Designing a nanobody against a thioredoxin-dependent peroxiredoxin

Target, thioredoxin-dependent peroxiredoxin from Sutterellaceae (possibly one domain): MTDGRDLKAGDKAPDFELMTDAGESVRLSELRGHKVILYFYPEDNTPGCTAQAQDFRDTIKDFKALGYSIYGVSNDNQASHCDFRDRYKLTFPLLCDTDRTVSNLYGVMTEQVKDGKPRIRIERSTFVIDENGVLTHVLRNVVARVHVGELLKLLSGKDA

Starting nanobody, numbered sequentially along the chain: EVQLLESGGGLVQAGDSLRLSCAASGRTFSLFAMGWFRQAPGKEREFVAAIRPKNGRTYYADSVKGRFTISRDNAKNTVYLQMNSLKPEDTAIYYCAADTAWGVEGYKLADLMDYWGQGTQVTVSS

The two are predicted to dock like this:
Amino acid sequence: MTDGRDLKAGDKAPDFELMTDAGESVRLSELRGHKVILYFYPEDNTPGCTAQAQDFRDTIKDFKALGYSIYGVSNDNQASHCDFRDRYKLTFPLLCDTDRTVSNLYGVMTEQVKDGKPRIRIERSTFVIDENGVLTHVLRNVVARVHVGELLKLLSGKDA
Amino acid sequence: EVQLLESGGGLVQAGDSLRLSCAASGRTFSLFAMGWFRQAPGKEREFVAAIRPKNGRTYYADSVKGRFTISRDNAKNTVYLQMNSLKPEDTAIYYCAADTAWGVEGYKLADLMDYWGQGTQVTVSS
């Protein structure tokens, strides 16, 4: 059985279909021919998630020059994503994983037992996907305020 | 590679109608958010209209709302701009543009378009 926590470079990125903040569905398998950065974050409008989204917004032209499209994923609903995008002028789609099905599929949802009670946490993670739908990088537990800069460096040095 | 070719421009009088067409080559037209931008001499290229690939939702600049209509025909790989009640200030080169990241609000920003046509001139005389 496929466990999303075992995803690694070279694996086919698991397919999914999610609604965007614009009310239109995106299916990953329809994006063949295009490179994709798929990043998971815990929650709209929190300081770390906001800093990361702003960094993506401020560098989006650099990523597009390398052939990448950026998609952000959280379990927030469409109304929350619209507010987040409008407030911070974000220029890439936000995907609504409200039942956490895709977060589970990608193994970014961890369960911890603390004081006998389960607690669910979302790992801040980025999956880099090539034109054939194949993962080229799986970056888990990234640091919000430096990740985008490090990612751009990584992808620029690898594709040059 | 995607190529976009505009047609239908010309010289008309204020109040007239004109229909622009943009023929796309390539296999992925149905995945593109399509749009029209325009550029008057000495001015920045500005957003005119956009249409989403799947739900067909349309967006318009305030200056053209109620007068212009964008539509698409995925079977013909073509997007259209119907321009009614034309005014001299609509005079510009009109560009077809495409963005492969459908579902993004960035399609209104010229800097984020993946592909551009060569443009077609529309001139509206008073």

Every structure and binding outcome here was computed, and none was measured.

1. With L31I/P53K, the modelled interface deteriorated sharply. Binder Leu31 in CDR1 had rested against target Glu30, and Pro53 in CDR2 against target Glu24, but the candidate could not be placed reliably. Losing proline's rigidity may have unsettled CDR2, although the pair does not isolate this. The starting sequence remained the working design.

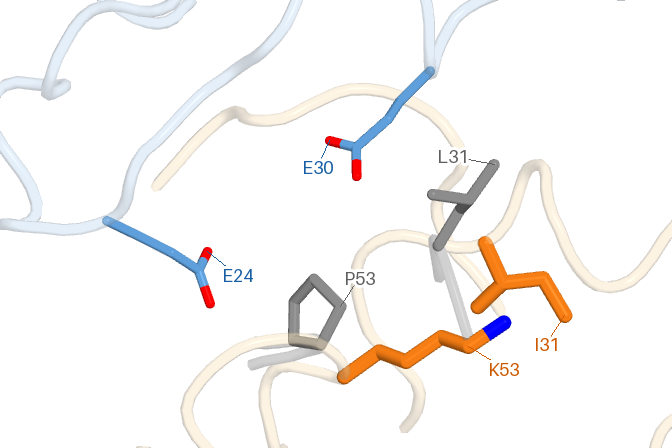
L31I/P53K overlaid on the earlier pose near Glu24 and Glu30, with old side chains gray, new ones orange and target residues blue. Throughout, dashed lines are the polar contacts of just the one model drawn; the text follows the consensus of the predictions, so the two can differ.

2. The CDR3 pair D99E/T100H gave a predicted gain and became the working design. Binder Thr100 had simply leaned on target His34, whereas histidine kept that contact and hydrogen-bonded to target His34 and Ser69. Asp99's salt bridge to target Lys64 faded to a faint contact with glutamate. The imidazole ring, able to donate and accept hydrogen bonds, may have outweighed that loss.

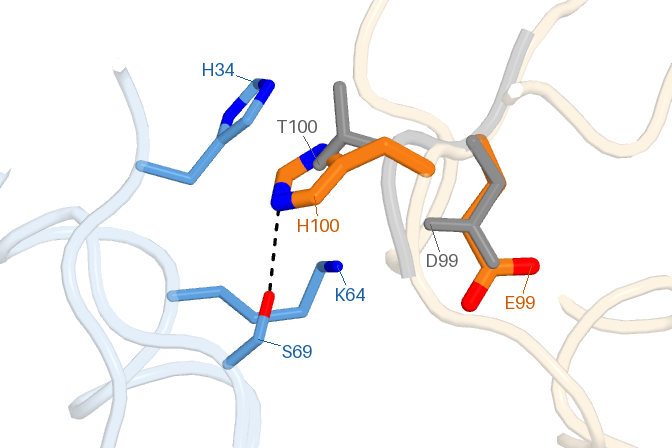
D99E/T100H with target His34, Lys64 and Ser69.

3. Computed binding went down with H100K/G106L, which was set aside. Binder Lys100 still lay against target His34 but lacked histidine's hydrogen bonds, a plausible cost of replacing a ring with a flexible chain. Leu106, also in CDR3, only grazed target Ile60 and Thr91, adding little to glycine's faint contact with Thr91.

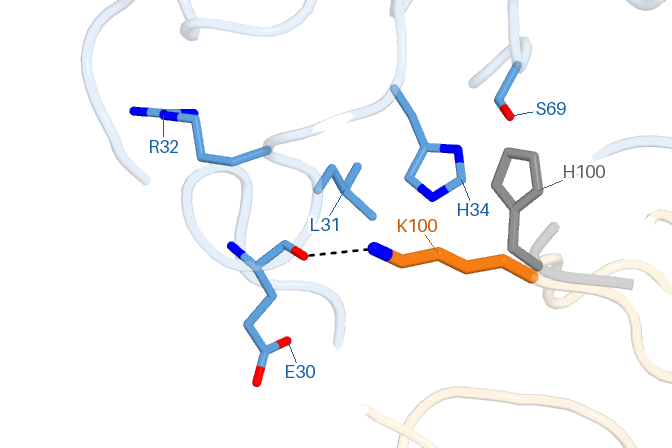
H100K with target His34, Ser69 and neighboring residues.

4. N55Y/V104W was strongly disfavored by the calculation and was dropped. Binder Asn55 in CDR2 had hydrogen-bonded to the backbone of target Ala22 and, through its own backbone, to target Glu24. Val104 in CDR3 had just reached target Arg85. Either large aromatic ring might have crowded its site, but no dependable pose emerged to show this.

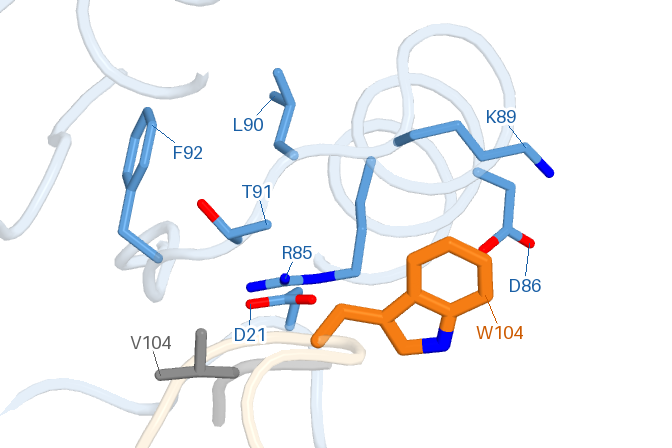
V104W overlaid on the earlier pose near target Arg85, Asp86 and Thr91.

5. G103V/L112F, both in CDR3, brought a predicted loss and was not kept. Binder Gly103 had skimmed target Arg85, Phe92 and Pro93, while valine held no stable contact. Leu112 had nestled among target Ile60, Lys64 and Thr91, and phenylalanine lost Lys64. Binder Trp102 also left target Leu31, suggesting that the extra bulk disturbed the loop's fit.

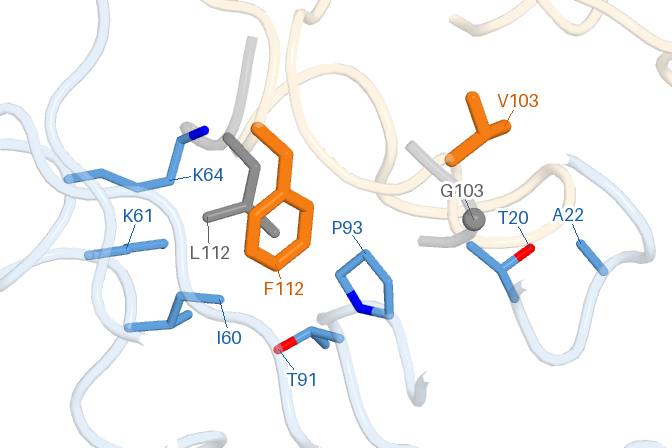
G103V/L112F with target Ile60, Lys64, Thr91 and Pro93.

6. The CDR2 candidate R52Q/G56S was expected to be a weaker binder, so the working design stood. Binder Arg52 had spanned target Ala22 and Glu24, while the shorter, neutral glutamine reached only Glu24. Position 56 stayed marginal. Binder Asn55 gained hydrogen bonds, but Trp102 lost target Leu31. Removing a positive charge beside a glutamate may have contributed.

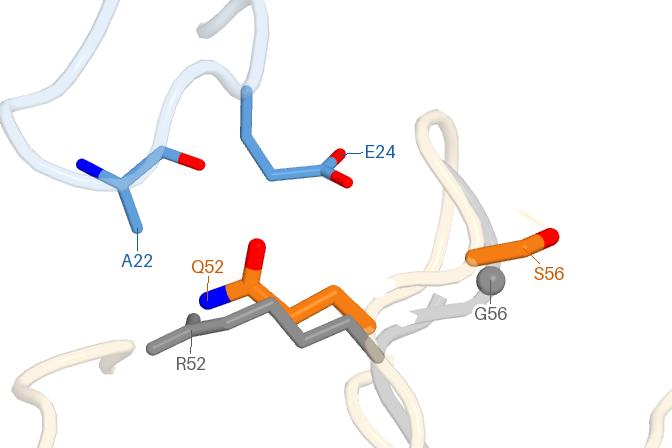
R52Q/G56S with target Ala22 and Glu24.

7. For K54S/G56S, computed binding fell steeply, and the candidate was discarded. Binder Lys54 in CDR2 had lain along target Glu24, hydrogen-bonded to it and to the Ser25 backbone, and formed a salt bridge with Glu30. Gly56 had hardly met Glu24. No trustworthy pose remained, plausibly because serine lacks lysine's reach and charge.

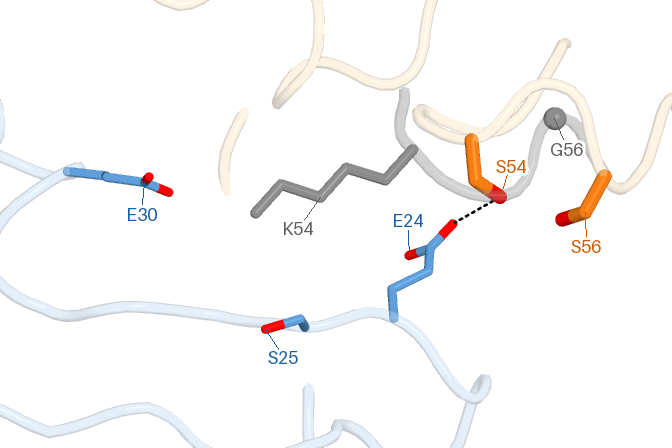
K54S/G56S with target Glu24, Ser25 and Glu30.

8. K54L/D111S produced a large predicted loss and was also dropped. Uncharged replacements could sustain neither binder Lys54's salt bridge to target Glu30 nor that of CDR3's Asp111 to target Lys61. The pose became uncertain, consistent with a need for complementary charges, though the two effects could not be separated.

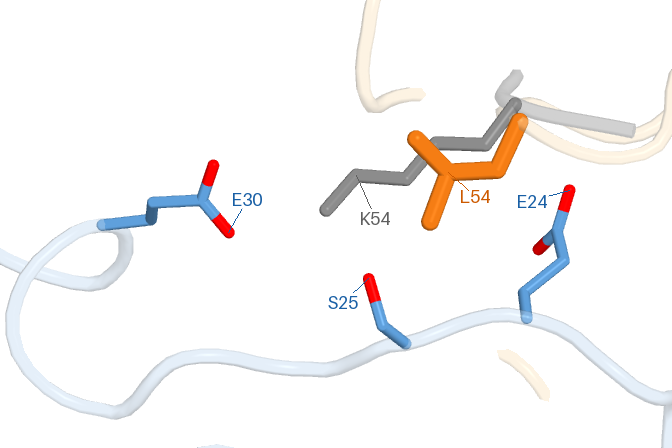
K54L overlaid on the earlier pose near target Glu24, Ser25 and Glu30.

9. The modelled interface improved with W102V/D114S, which became the working design. Both substitutions gave up CDR3 contacts. Binder Trp102 had covered target Val26, Glu30 and Leu31, whereas valine only brushed Thr91 and Pro93, and serine lost Asp114's salt bridge to target Lys64. However, binder Ala101 now met target Tyr71, and Gly103 formed a backbone-to-backbone hydrogen bond with target Thr91. Smaller side chains may have let the loop settle closer.

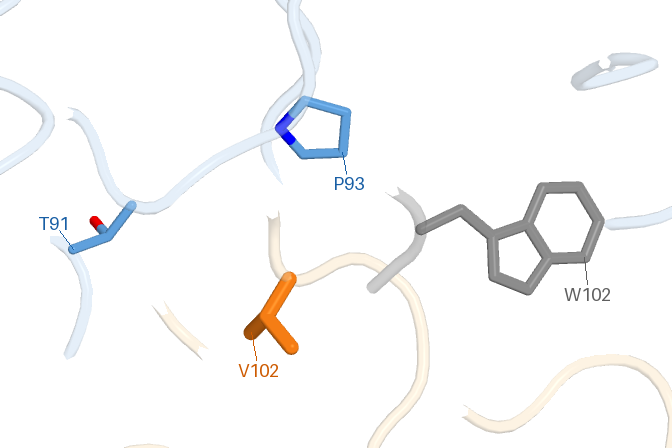
W102V with target Thr91 and Pro93, the old binder overlaid on the new pose.

10. G103R/S114G was heavily disfavored by the calculation and was not retained. Binder Gly103 had supplied the backbone bond to target Thr91, while Ser114 had scarcely touched target Lys64. The candidate had no reliable placement. Given the earlier result with valine, position 103 may have had little room for a side chain.

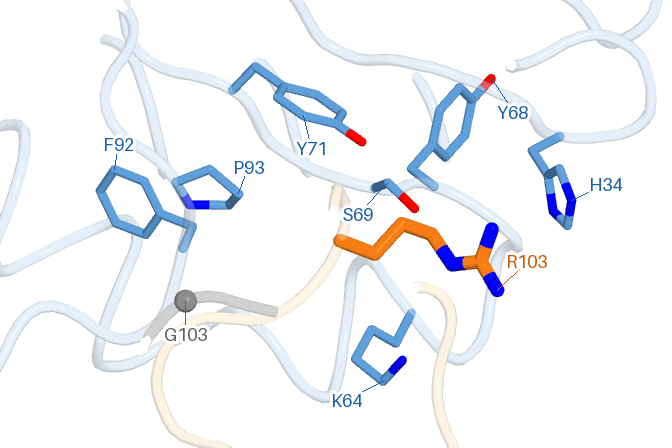
G103R overlaid on the earlier pose near target Tyr71, Phe92 and Pro93.

11. With L112V/S114Y, computed binding went far down, leaving the working design unchanged. Binder Leu112 had contacted target Lys61 and Thr91, but the shorter valine kept only Thr91. Tyr114 settled against target Lys64, and CDR1 gained contacts with target Glu30 and His34. These apparently could not compensate for losing binder Ala101's contact with Tyr71, Gly103's bond to Thr91 and Asn55's bond to Ala22.

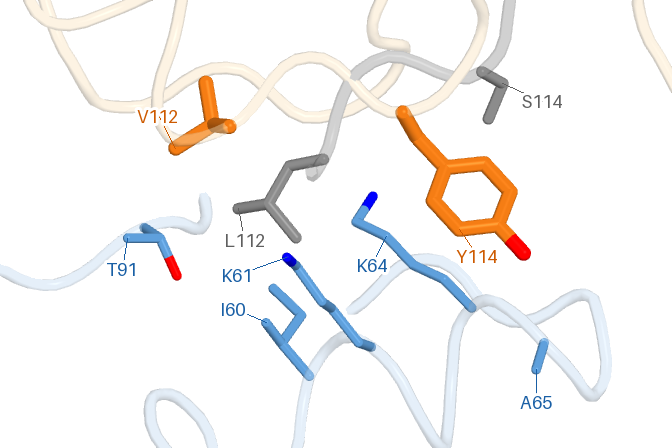
L112V/S114Y with target Lys61, Lys64 and Thr91.

12. A large predicted loss followed P53L/G103S, and it was rejected. Binder Pro53 had sat against target Glu24, and Gly103 had bonded to target Thr91. No convincing pose was found. Proline restricts a backbone and glycine permits unusual angles, so either substitution could have changed a loop's shape.

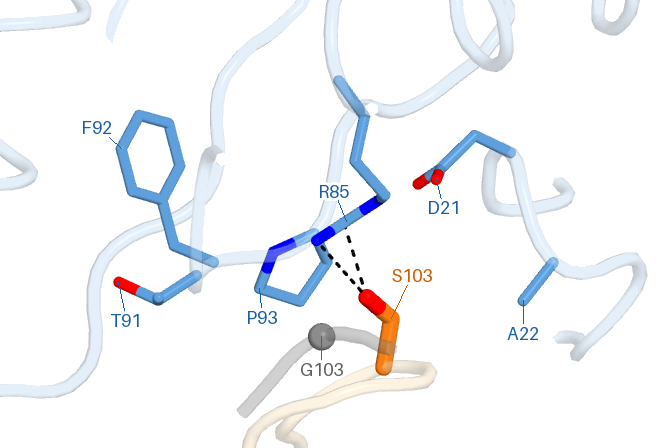
G103S with target Arg85, Thr91, Phe92 and Pro93.

13. N55K/L109Q was expected to be a much weaker binder and was set aside. Binder Asn55 had hydrogen-bonded to target Ala22, Gly23 and Glu24, while lysine retained only Gly23. Position 109 in CDR3 stayed peripheral, near target Thr91. The pose shifted, giving CDR3 new contacts but pulling binder Pro53 and Lys54 off Glu24. As with tyrosine, a larger residue seemed a poor substitute for the compact amide.

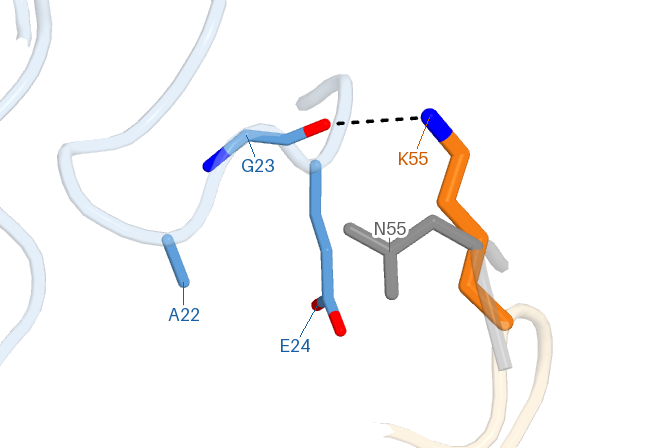
N55K with target Ala22, Gly23 and Glu24.

14. The calculation favored L31I/G56A, making it the working design. Binder Leu31 had by now only a glancing contact with target Glu30, and isoleucine sat more firmly against it. Alanine, like Gly56, hardly reached target Glu24. Isoleucine's branching may have suited the surface better. Its acceptance here pointed toward P53K as the first candidate's problem, although the background had changed.

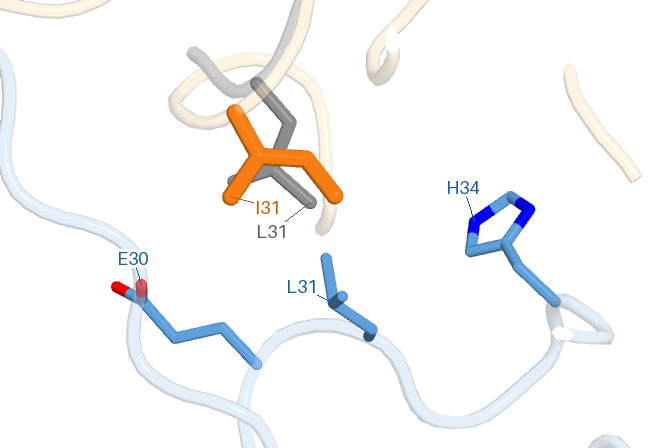
L31I with target Glu30, Leu31 and His34.

15. Under E105D/L112Y, both in CDR3, the modelled interface deteriorated greatly, and the candidate was dropped. Binder Asp105, like the glutamate before it, remained near the similarly charged target Asp86. Tyr112 kept leucine's contacts with target Lys64 and Thr91, added Ile60 and hydrogen-bonded to the Thr91 backbone. These contacts did not explain the result.

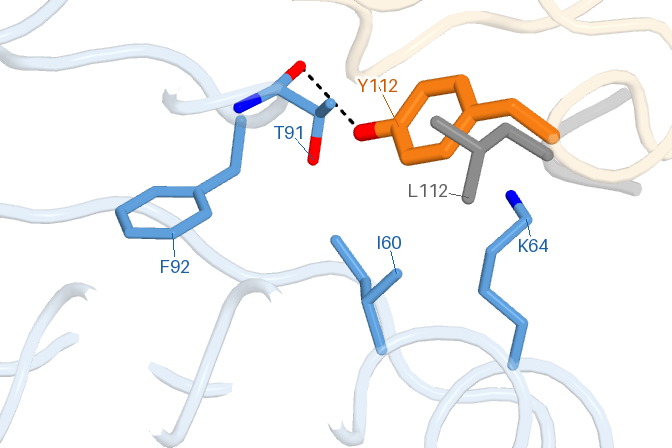
L112Y with target Ile60, Lys64, Thr91 and Phe92.

The best design overall came from candidate 14 and carried L31I/G56A/D99E/T100H/W102V/D114S. It was predicted to bind far better than the start, with a confidently modelled interface.

Final nanobody: EVQLLESGGGLVQAGDSLRLSCAASGRTFSIFAMGWFRQAPGKEREFVAAIRPKNARTYYADSVKGRFTISRDNAKNTVYLQMNSLKPEDTAIYYCAAEHAVGVEGYKLADLMSYWGQGTQVTVSS

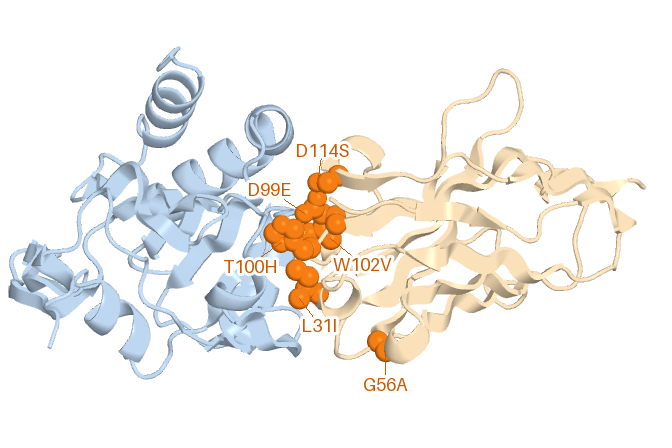
The final complex, with the target pale blue, the binder pale orange and side chains differing from the start as orange spheres.

The predictions favored a CDR2 matched to the target's acidic patch and exposed backbone. Binder Arg52 and Lys54 supplied long, positive side chains for target Glu24 and Glu30, Pro53 offered rigidity, and Asn55 bonded to target Ala22 and Glu24. Nearby, CDR1's Ile31 placed a branched hydrocarbon against Glu30.

In CDR3, the predictions favored histidine at 100 for target His34 and Ser69, and small residues at 101 to 103, with Ala101 against target Tyr71 and Gly103 bonded to the Thr91 backbone. The binder's medium-sized, aliphatic Leu112 lay against target Lys64 and Thr91. Its acidic Asp111 paired with target Lys61, and Glu99 formed a salt bridge with Lys64 in the final model.

The calculations argued against removing the CDR2 charges, replacing Pro53, enlarging Asn55 or Gly103, and making Leu112 shorter or aromatic. Since every substitution came in a pair, these individual preferences remain inferences.